User: The target is a PAS domain-containing protein from Exiguobacterium sp.

Target sequence: MLISFRLFRQQQPDTIALCKDIFYVFEVQPEYRFRYISPSLDDHMGKGVAAASYMDPDECFARIHPEDIEVLMSKISGDCDYDQPFRQRWRTNDGTYVWFEEYTTPICENGQIVAIQGVIRNIDEQLKSQQALLDQYRSMP

Starting minibinder: MSKNERFIELLALLLEGNFDNFPERVQKAVEIIEDLDEEEIDELMDESSEVFIEEAEEDVGELDEEAKEEIKESVKSFFDFVVVVARSR

Predicted starting complex, target first:
Amino acid sequence: MLISFRLFRQQQPDTIALCKDIFYVFEVQPEYRFRYISPSLDDHMGKGVAAASYMDPDECFARIHPEDIEVLMSKISGDCDYDQPFRQRWRTNDGTYVWFEEYTTPICENGQIVAIQGVIRNIDEQLKSQQALLDQYRSMP
Amino acid sequence: MSKNERFIELLALLLEGNFDNFPERVQKAVEIIEDLDEEEIDELMDESSEVFIEEAEEDVGELDEEAKEEIKESVKSFFDFVVVVARSR
């Protein structure tokens, strides 16, 4: 056995649930453009979202929760700490918001950010579980 | 350790949800992919999928075809990403 790894949390005995991570390469200059985004984006957001994001990145950005827009802007401007993950809420086709966590790497030419690339993970279920536990503690006599 | 084994190890860490040093791991994966032609990349992708399906089946028993396809799609997504990164430089 060359590699030991854990593929899922056990929720059903005969099913493996892989983390459907979303990889991306997003050009910032000369214009905003997804060079690549994983098809698994649709598993989280709904059908057609990846295709729409390729056609017009503003379709993707319109899904960011208004309170979280500054997170996106900081990744593009460089006014942030890329060694820390970023968390943002994105609106799905059903109209609900899901929490994503992202690790971003800037790509620089001549001291200017020309692209960002990275990996995005859906943490919504993790956060719902943590909130449920906190609500239980707050209600204890 | 061969280049192929190194690539599969990088991918295994990601499938485990381990994103430590993600930029460095991407760079190492890119360096391996840059030396491969399209046929060699396809062969490595198939090998990676076989390894992870076998590892999963050792862990949880025989997988149905849907579960196998999910593994293959996850592997393919990482390969496609690395190829794009390599060709963007």

Reply: All structures and binding changes discussed here are computational predictions, not laboratory measurements.

User: In which direction does F81P push binding?

Reply: Sharply downward, the prediction says. Phe81, in the binder's fourth helix, rests against target Phe23, Tyr24, Val25 and Tyr36. With proline, no reliable binding arrangement emerges, probably because it both removes the aromatic ring and disrupts the helix. The starting design remains the baseline.

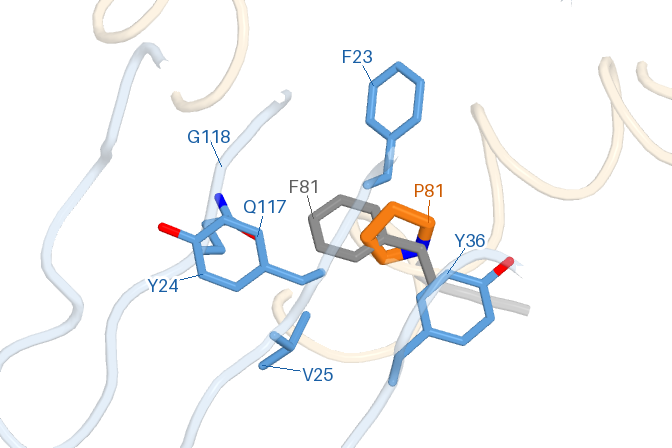
F81P near target Phe23, Tyr24, Val25 and Tyr36, with the old side chain gray, the new one orange and target residues blue. Dashes in these pictures mark polar contacts in a single prediction; the discussion ignores those that don't recur across predictions.

User: Suppose someone swapped in V84N. Would that be an upgrade?

Reply: No, a predicted downgrade, so valine stays. One turn along from Phe81, Val84 touches target Val25, Arg35 and Tyr36. Asparagine keeps Tyr36 and hydrogen-bonds to Arg35 but loses Val25, while binder Arg87 comes close to the like-charged Arg35. The new bond apparently cannot repay the lost nonpolar contact and possible repulsion.

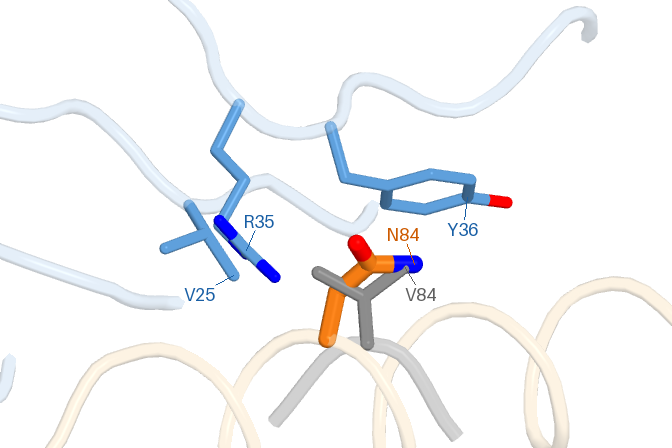
V84N beside target Val25, Arg35 and Tyr36.

User: Would E5Q/E16Y/F52L be considered affinity-maturing?

Reply: No, predicted affinity stays about flat, and the baseline stands. In the first helix, Gln5 grazes target Met1 instead of Leu2. Glu16 only skimmed target Ser4 and Arg6, whereas Tyr16 lies against Phe5, Phe8, Arg9 and Leu18. In the third helix, Leu52 keeps the contact with target Phe5. The binder repositions, and its added contacts bring no net benefit.

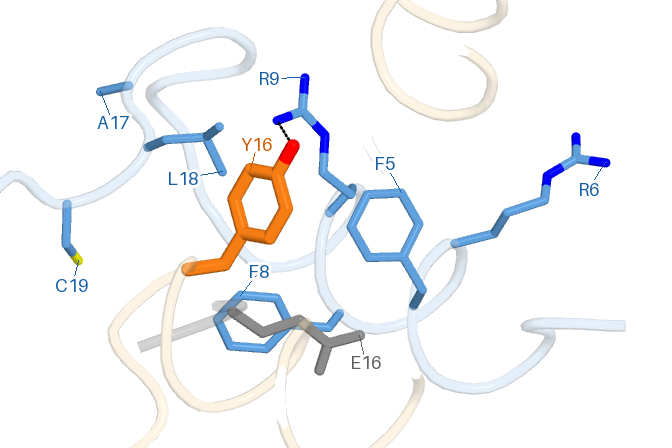
E16Y among target Phe5, Phe8, Arg9 and Leu18.

User: Which way does E9Y move binding?

Reply: Essentially nowhere in the prediction, so it is not kept. Glu9, in the first helix, brushes target Ile3, and tyrosine settles more fully against it. That contact seems to count for little.

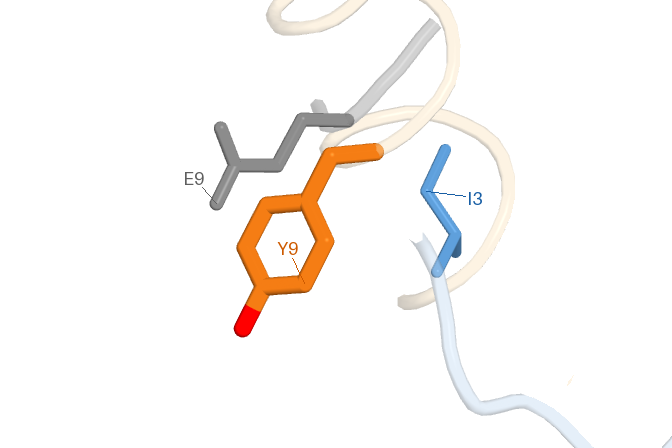
E9Y next to target Ile3.

User: Would swapping in S74Q be an upgrade?

Reply: Yes, a predicted upgrade. Ser74, in the fourth helix, hardly reaches target Leu18. The longer glutamine lies against target Lys20, and binder Glu70 gains a salt bridge to that lysine. Extra reach probably helps secure this target loop. This variant becomes the baseline.

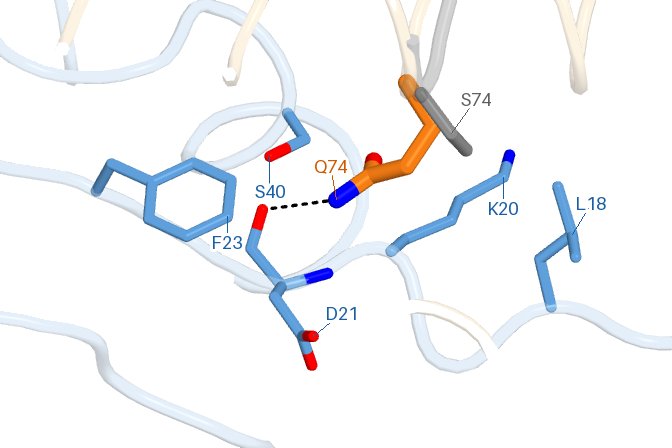
S74Q with target Leu18, Lys20 and Asp21.

User: On that baseline, does E9Y mature affinity?

Reply: No, computed affinity is about level. Here Glu9 grazes target Met1, and tyrosine finds no lasting partner, consistent with a peripheral position. Glutamate stays.

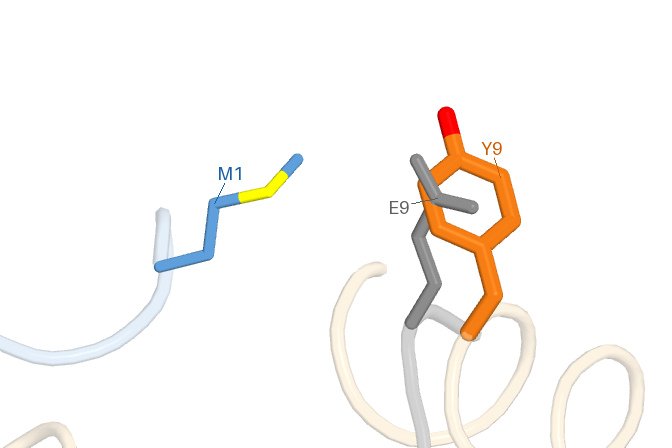
E9Y near target Met1.

User: Where does F19L/F52Y/E55H send binding?

Reply: Upward, as modelled, and all three mutations enter the baseline. In the loop after the first helix, Leu19 keeps phenylalanine's contacts with target Tyr103, Val119 and Arg121 but leaves Asp21. In the third helix, Phe52 touched target Ile3, and Glu55 touched Ile3 and Phe5; neither replacement holds a persistent contact. Binder Glu16 now meets target Phe5. These contacts do not readily explain the gain, and no single mutation can be credited.

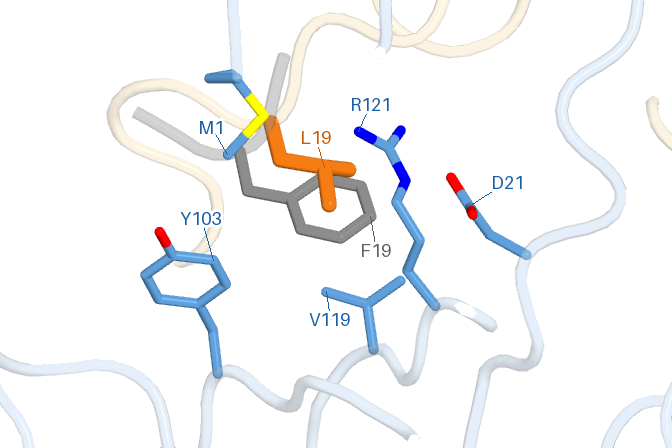
F19L with target Asp21, Tyr103, Val119 and Arg121.

User: Suppose F81M goes in. Is that an upgrade?

Reply: No, a computed downgrade, so it is dropped. Methionine keeps target Phe23, Val25 and Tyr36 but loses Tyr24. The binder moves, gaining some contacts elsewhere while losing others, including Leu14's with target Phe23 and Gly17's backbone hydrogen bond to target Arg121. A flexible chain probably seats this helix less well than a flat ring.

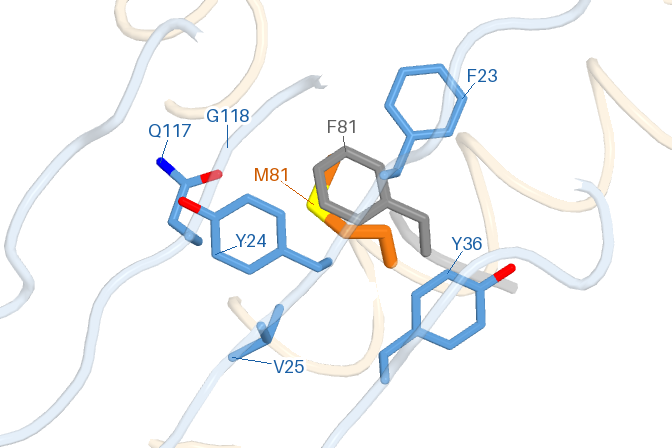
F81M against target Phe23, Tyr24, Val25 and Tyr36.

User: Would F81Y count as affinity-maturing?

Reply: No, expected affinity is roughly unchanged. Tyrosine preserves phenylalanine's contacts and adds a hydrogen bond to target Gln117, while binder Glu16 loses target Phe5. Alongside proline and methionine, this suggests that the ring is what matters. Phe81 stays.

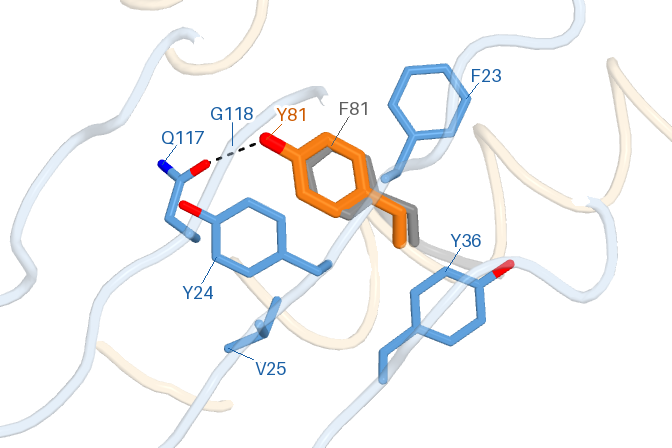
F81Y with target Phe23, Tyr24, Val25, Tyr36 and Gln117.

User: In which direction does F78L push binding?

Reply: Predicted binding stays put, as does the baseline. Both side chains touch target Phe23 from the fourth helix. The binder adjusts, bringing its Asp20 to target Tyr103 and its Phe81 to target Gln117. Leucine appears to supply enough nonpolar surface here.

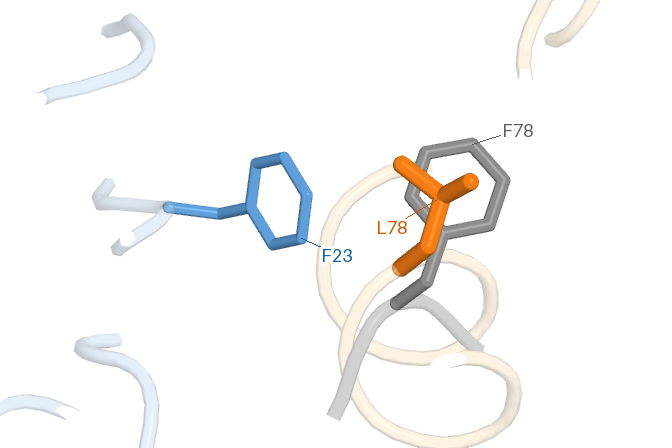
F78L beside target Phe23.

User: Is swapping in A67E an upgrade?

Reply: No, more of a wash in the prediction, and it is set aside. Neither alanine nor glutamate engages the target consistently from this early part of the fourth helix, though binder Gln74 picks up target Leu18.

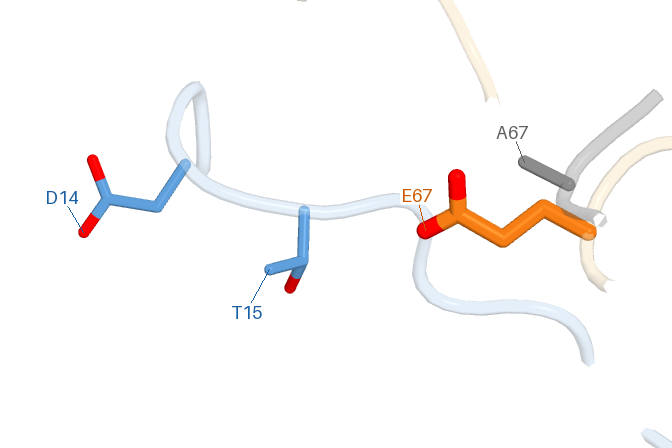
A67E near target Asp14 and Thr15.

User: Would E16L/L19Q/Q74S mature affinity?

Reply: No, it severely erodes predicted affinity and is discarded. Leu16 trades target Phe5 for Ser4 and Phe8. Gln19 keeps leucine's partners and hydrogen-bonds to target Asp21. Gln74 bonds to the Asp21 backbone in the baseline, whereas Ser74 bonds to the backbone of target Cys19. The binder also moves, and its Val60 leaves target Ile16. Undoing S74Q and placing a polar group beside target Val119 could both hurt, but their effects cannot be separated.

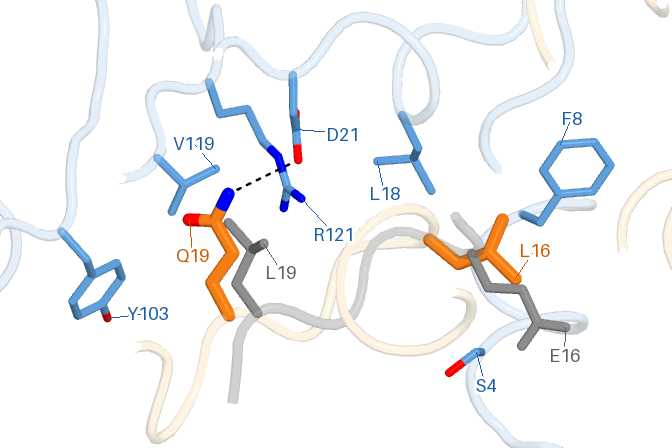
L19Q and E16L with target Ser4, Phe8, Asp21, Tyr103, Val119 and Arg121.

User: Which way does A67Q take binding?

Reply: Neither way appreciably, by the prediction. Glutamine just skims target Ile16, where alanine had no regular partner. This position again looks marginal, and Ala67 stays.

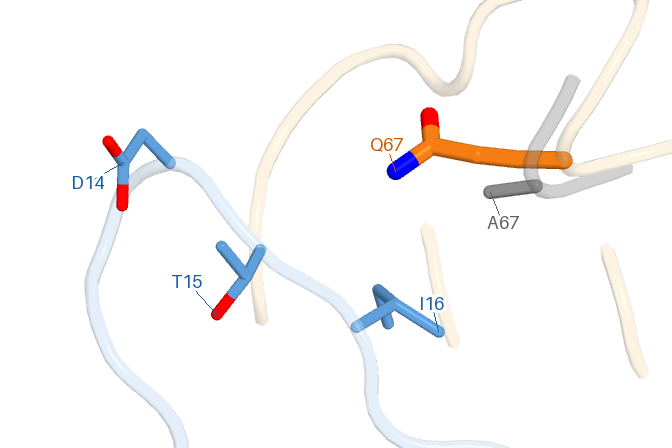
A67Q near target Asp14, Thr15 and Ile16.

User: Suppose someone introduced N18Q/L19Y/F78V. An upgrade?

Reply: No, a modelled downgrade, leaving the baseline unchanged. Loop residue 18 trades a faint contact with target Arg121 for one with Gln11. Tyr19 keeps leucine's partners, adds target Phe23 and hydrogen-bonds to Asp21. Val78 still touches Phe23. Binder Leu15 and Pro23 gain contacts, but Gln74 loses its bond to the target Asp21 backbone. That loss or valine's smaller size and poorer helix preference may contribute, though no mutation is isolated.

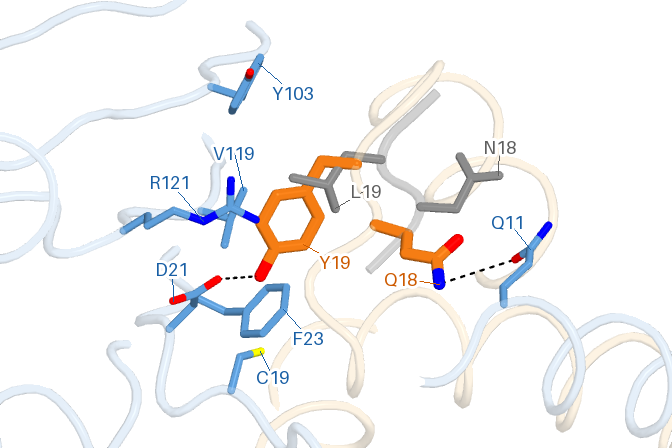
L19Y and N18Q with target Gln11, Asp21, Phe23, Tyr103, Val119 and Arg121.

User: Would S88D be considered affinity-maturing?

Reply: No, predicted affinity holds about steady, so serine stays. In the binder's tail, aspartate turns a hydrogen bond with target Arg35 into a salt bridge. Elsewhere, binder Leu15 gains a backbone bond to target Cys19, and Val60 loses target Ile16. Water may compete with the charge pair, limiting its value.

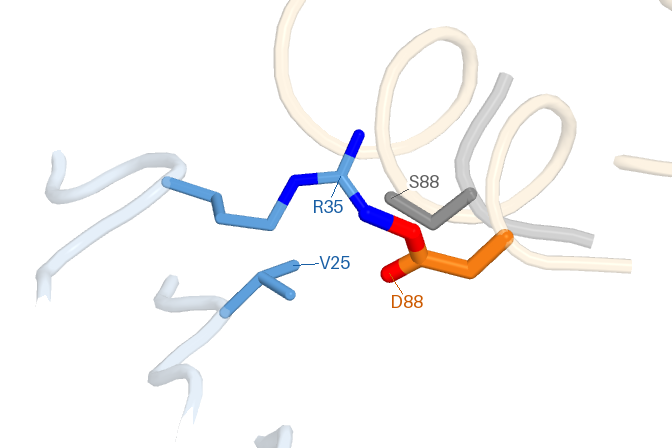
S88D with target Val25 and Arg35.

User: In which direction does V60E push binding?

Reply: Hardly anywhere, as computed, and it is not adopted. Val60, in the third helix, touches target Ile16, while glutamate has no stable partner. The binder resettles and its Glu16 leaves target Phe5, so both contacts appear dispensable.

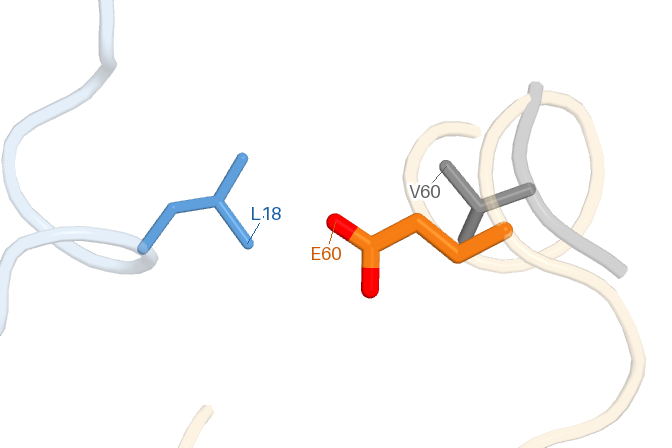
V60E near target Leu18, with the old binder laid onto the new pose.

User: If E16A were swapped in, would that be an upgrade?

Reply: Yes, a predicted upgrade, and it joins the baseline. Glu16 lay against target Phe5, whereas alanine only lightly brushes Phe8, Arg9, Gln12 and Cys19. The binder reseats, with its Glu9 meeting target Met1 and its Leu13 meeting target Phe8, while Val60 leaves target Ile16. A small, uncharged residue may let the first helix fit better against the target's N-terminal helix. The tyrosine and leucine variants brought no gain, although both carried other mutations.

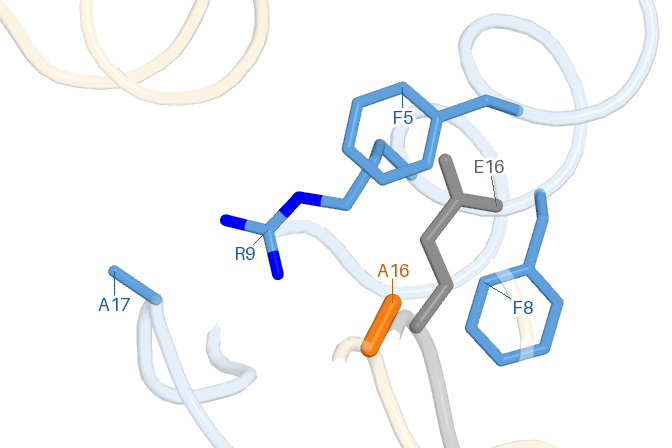
E16A with target Phe5, Phe8, Arg9 and Ala17.

User: Would L14R be an affinity-maturing change?

Reply: No, predicted affinity falls steeply, so leucine stays. Leu14, in the first helix, rests on target Phe23, but arginine finds no lasting contact. The binder moves, and its Glu9, Ala12 and Leu13 lose target Met1, Phe5 and Phe8, respectively, though Asp20 gains target Tyr103. A long, charged side chain probably cannot occupy this nonpolar spot, unsettling the helix's fit.

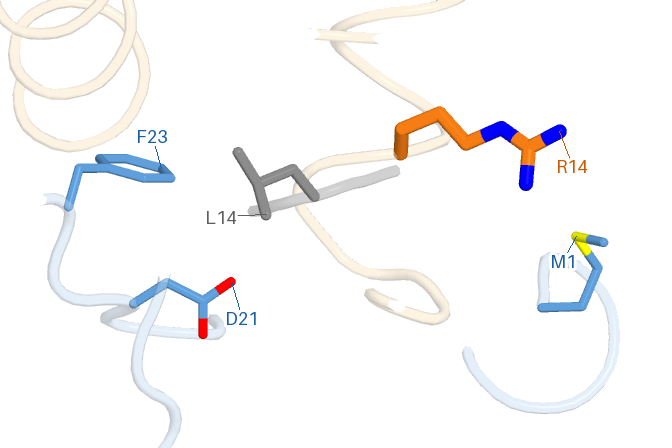
L14R near target Met1, Asp21 and Phe23.

User: Which design is best overall?

Reply: The baseline carrying E16A/F19L/F52Y/E55H/S74Q. It is predicted to bind far better than the start, with a confidently modelled interface.

Its sequence is: MSKNERFIELLALLLAGNLDNFPERVQKAVEIIEDLDEEEIDELMDESSEVYIEHAEEDVGELDEEAKEEIKEQVKSFFDFVVVVARSR

In this complex, binder Tyr52 and His55 do reach target Phe5, and Tyr52 hydrogen-bonds to the target Ala17 backbone. Binder Asp59 and Arg89 form salt bridges with target Arg9 and Glu109, respectively.

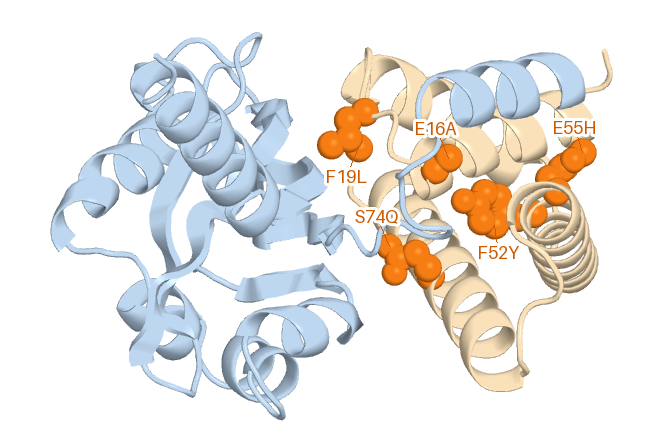
The final complex, with the target pale blue, the binder pale orange and side chains that differ from the start as orange spheres.

User: What does this target want from a binder?

Reply: The predictions favor nonpolar cover for the strands around target Phe23, Val25 and Tyr36. On the binder, that means an aromatic ring at 81, valine at 84, leucine at 14, and phenylalanine or leucine at 78. Binder Phe22 also meets this sheet, and Ser77 hydrogen-bonds to target Tyr36 and Ser38, though neither was varied.

Around that core, they favor glutamine at binder position 74, reaching the target's Lys20 and Asp21 loop, and a small alanine at 16, near target Phe8. Leu19, against target Tyr103, Val119 and Arg121, is supported only together with Tyr52 and His55.

The mutations tried at binder positions 9, 60, 67 and 88 make little predicted difference, and an added hydrogen bond or salt bridge is no guarantee of a gain. The predictions argue against proline or methionine at 81, asparagine at 84 and arginine at 14, each of which gives up nonpolar contact with the target's sheet.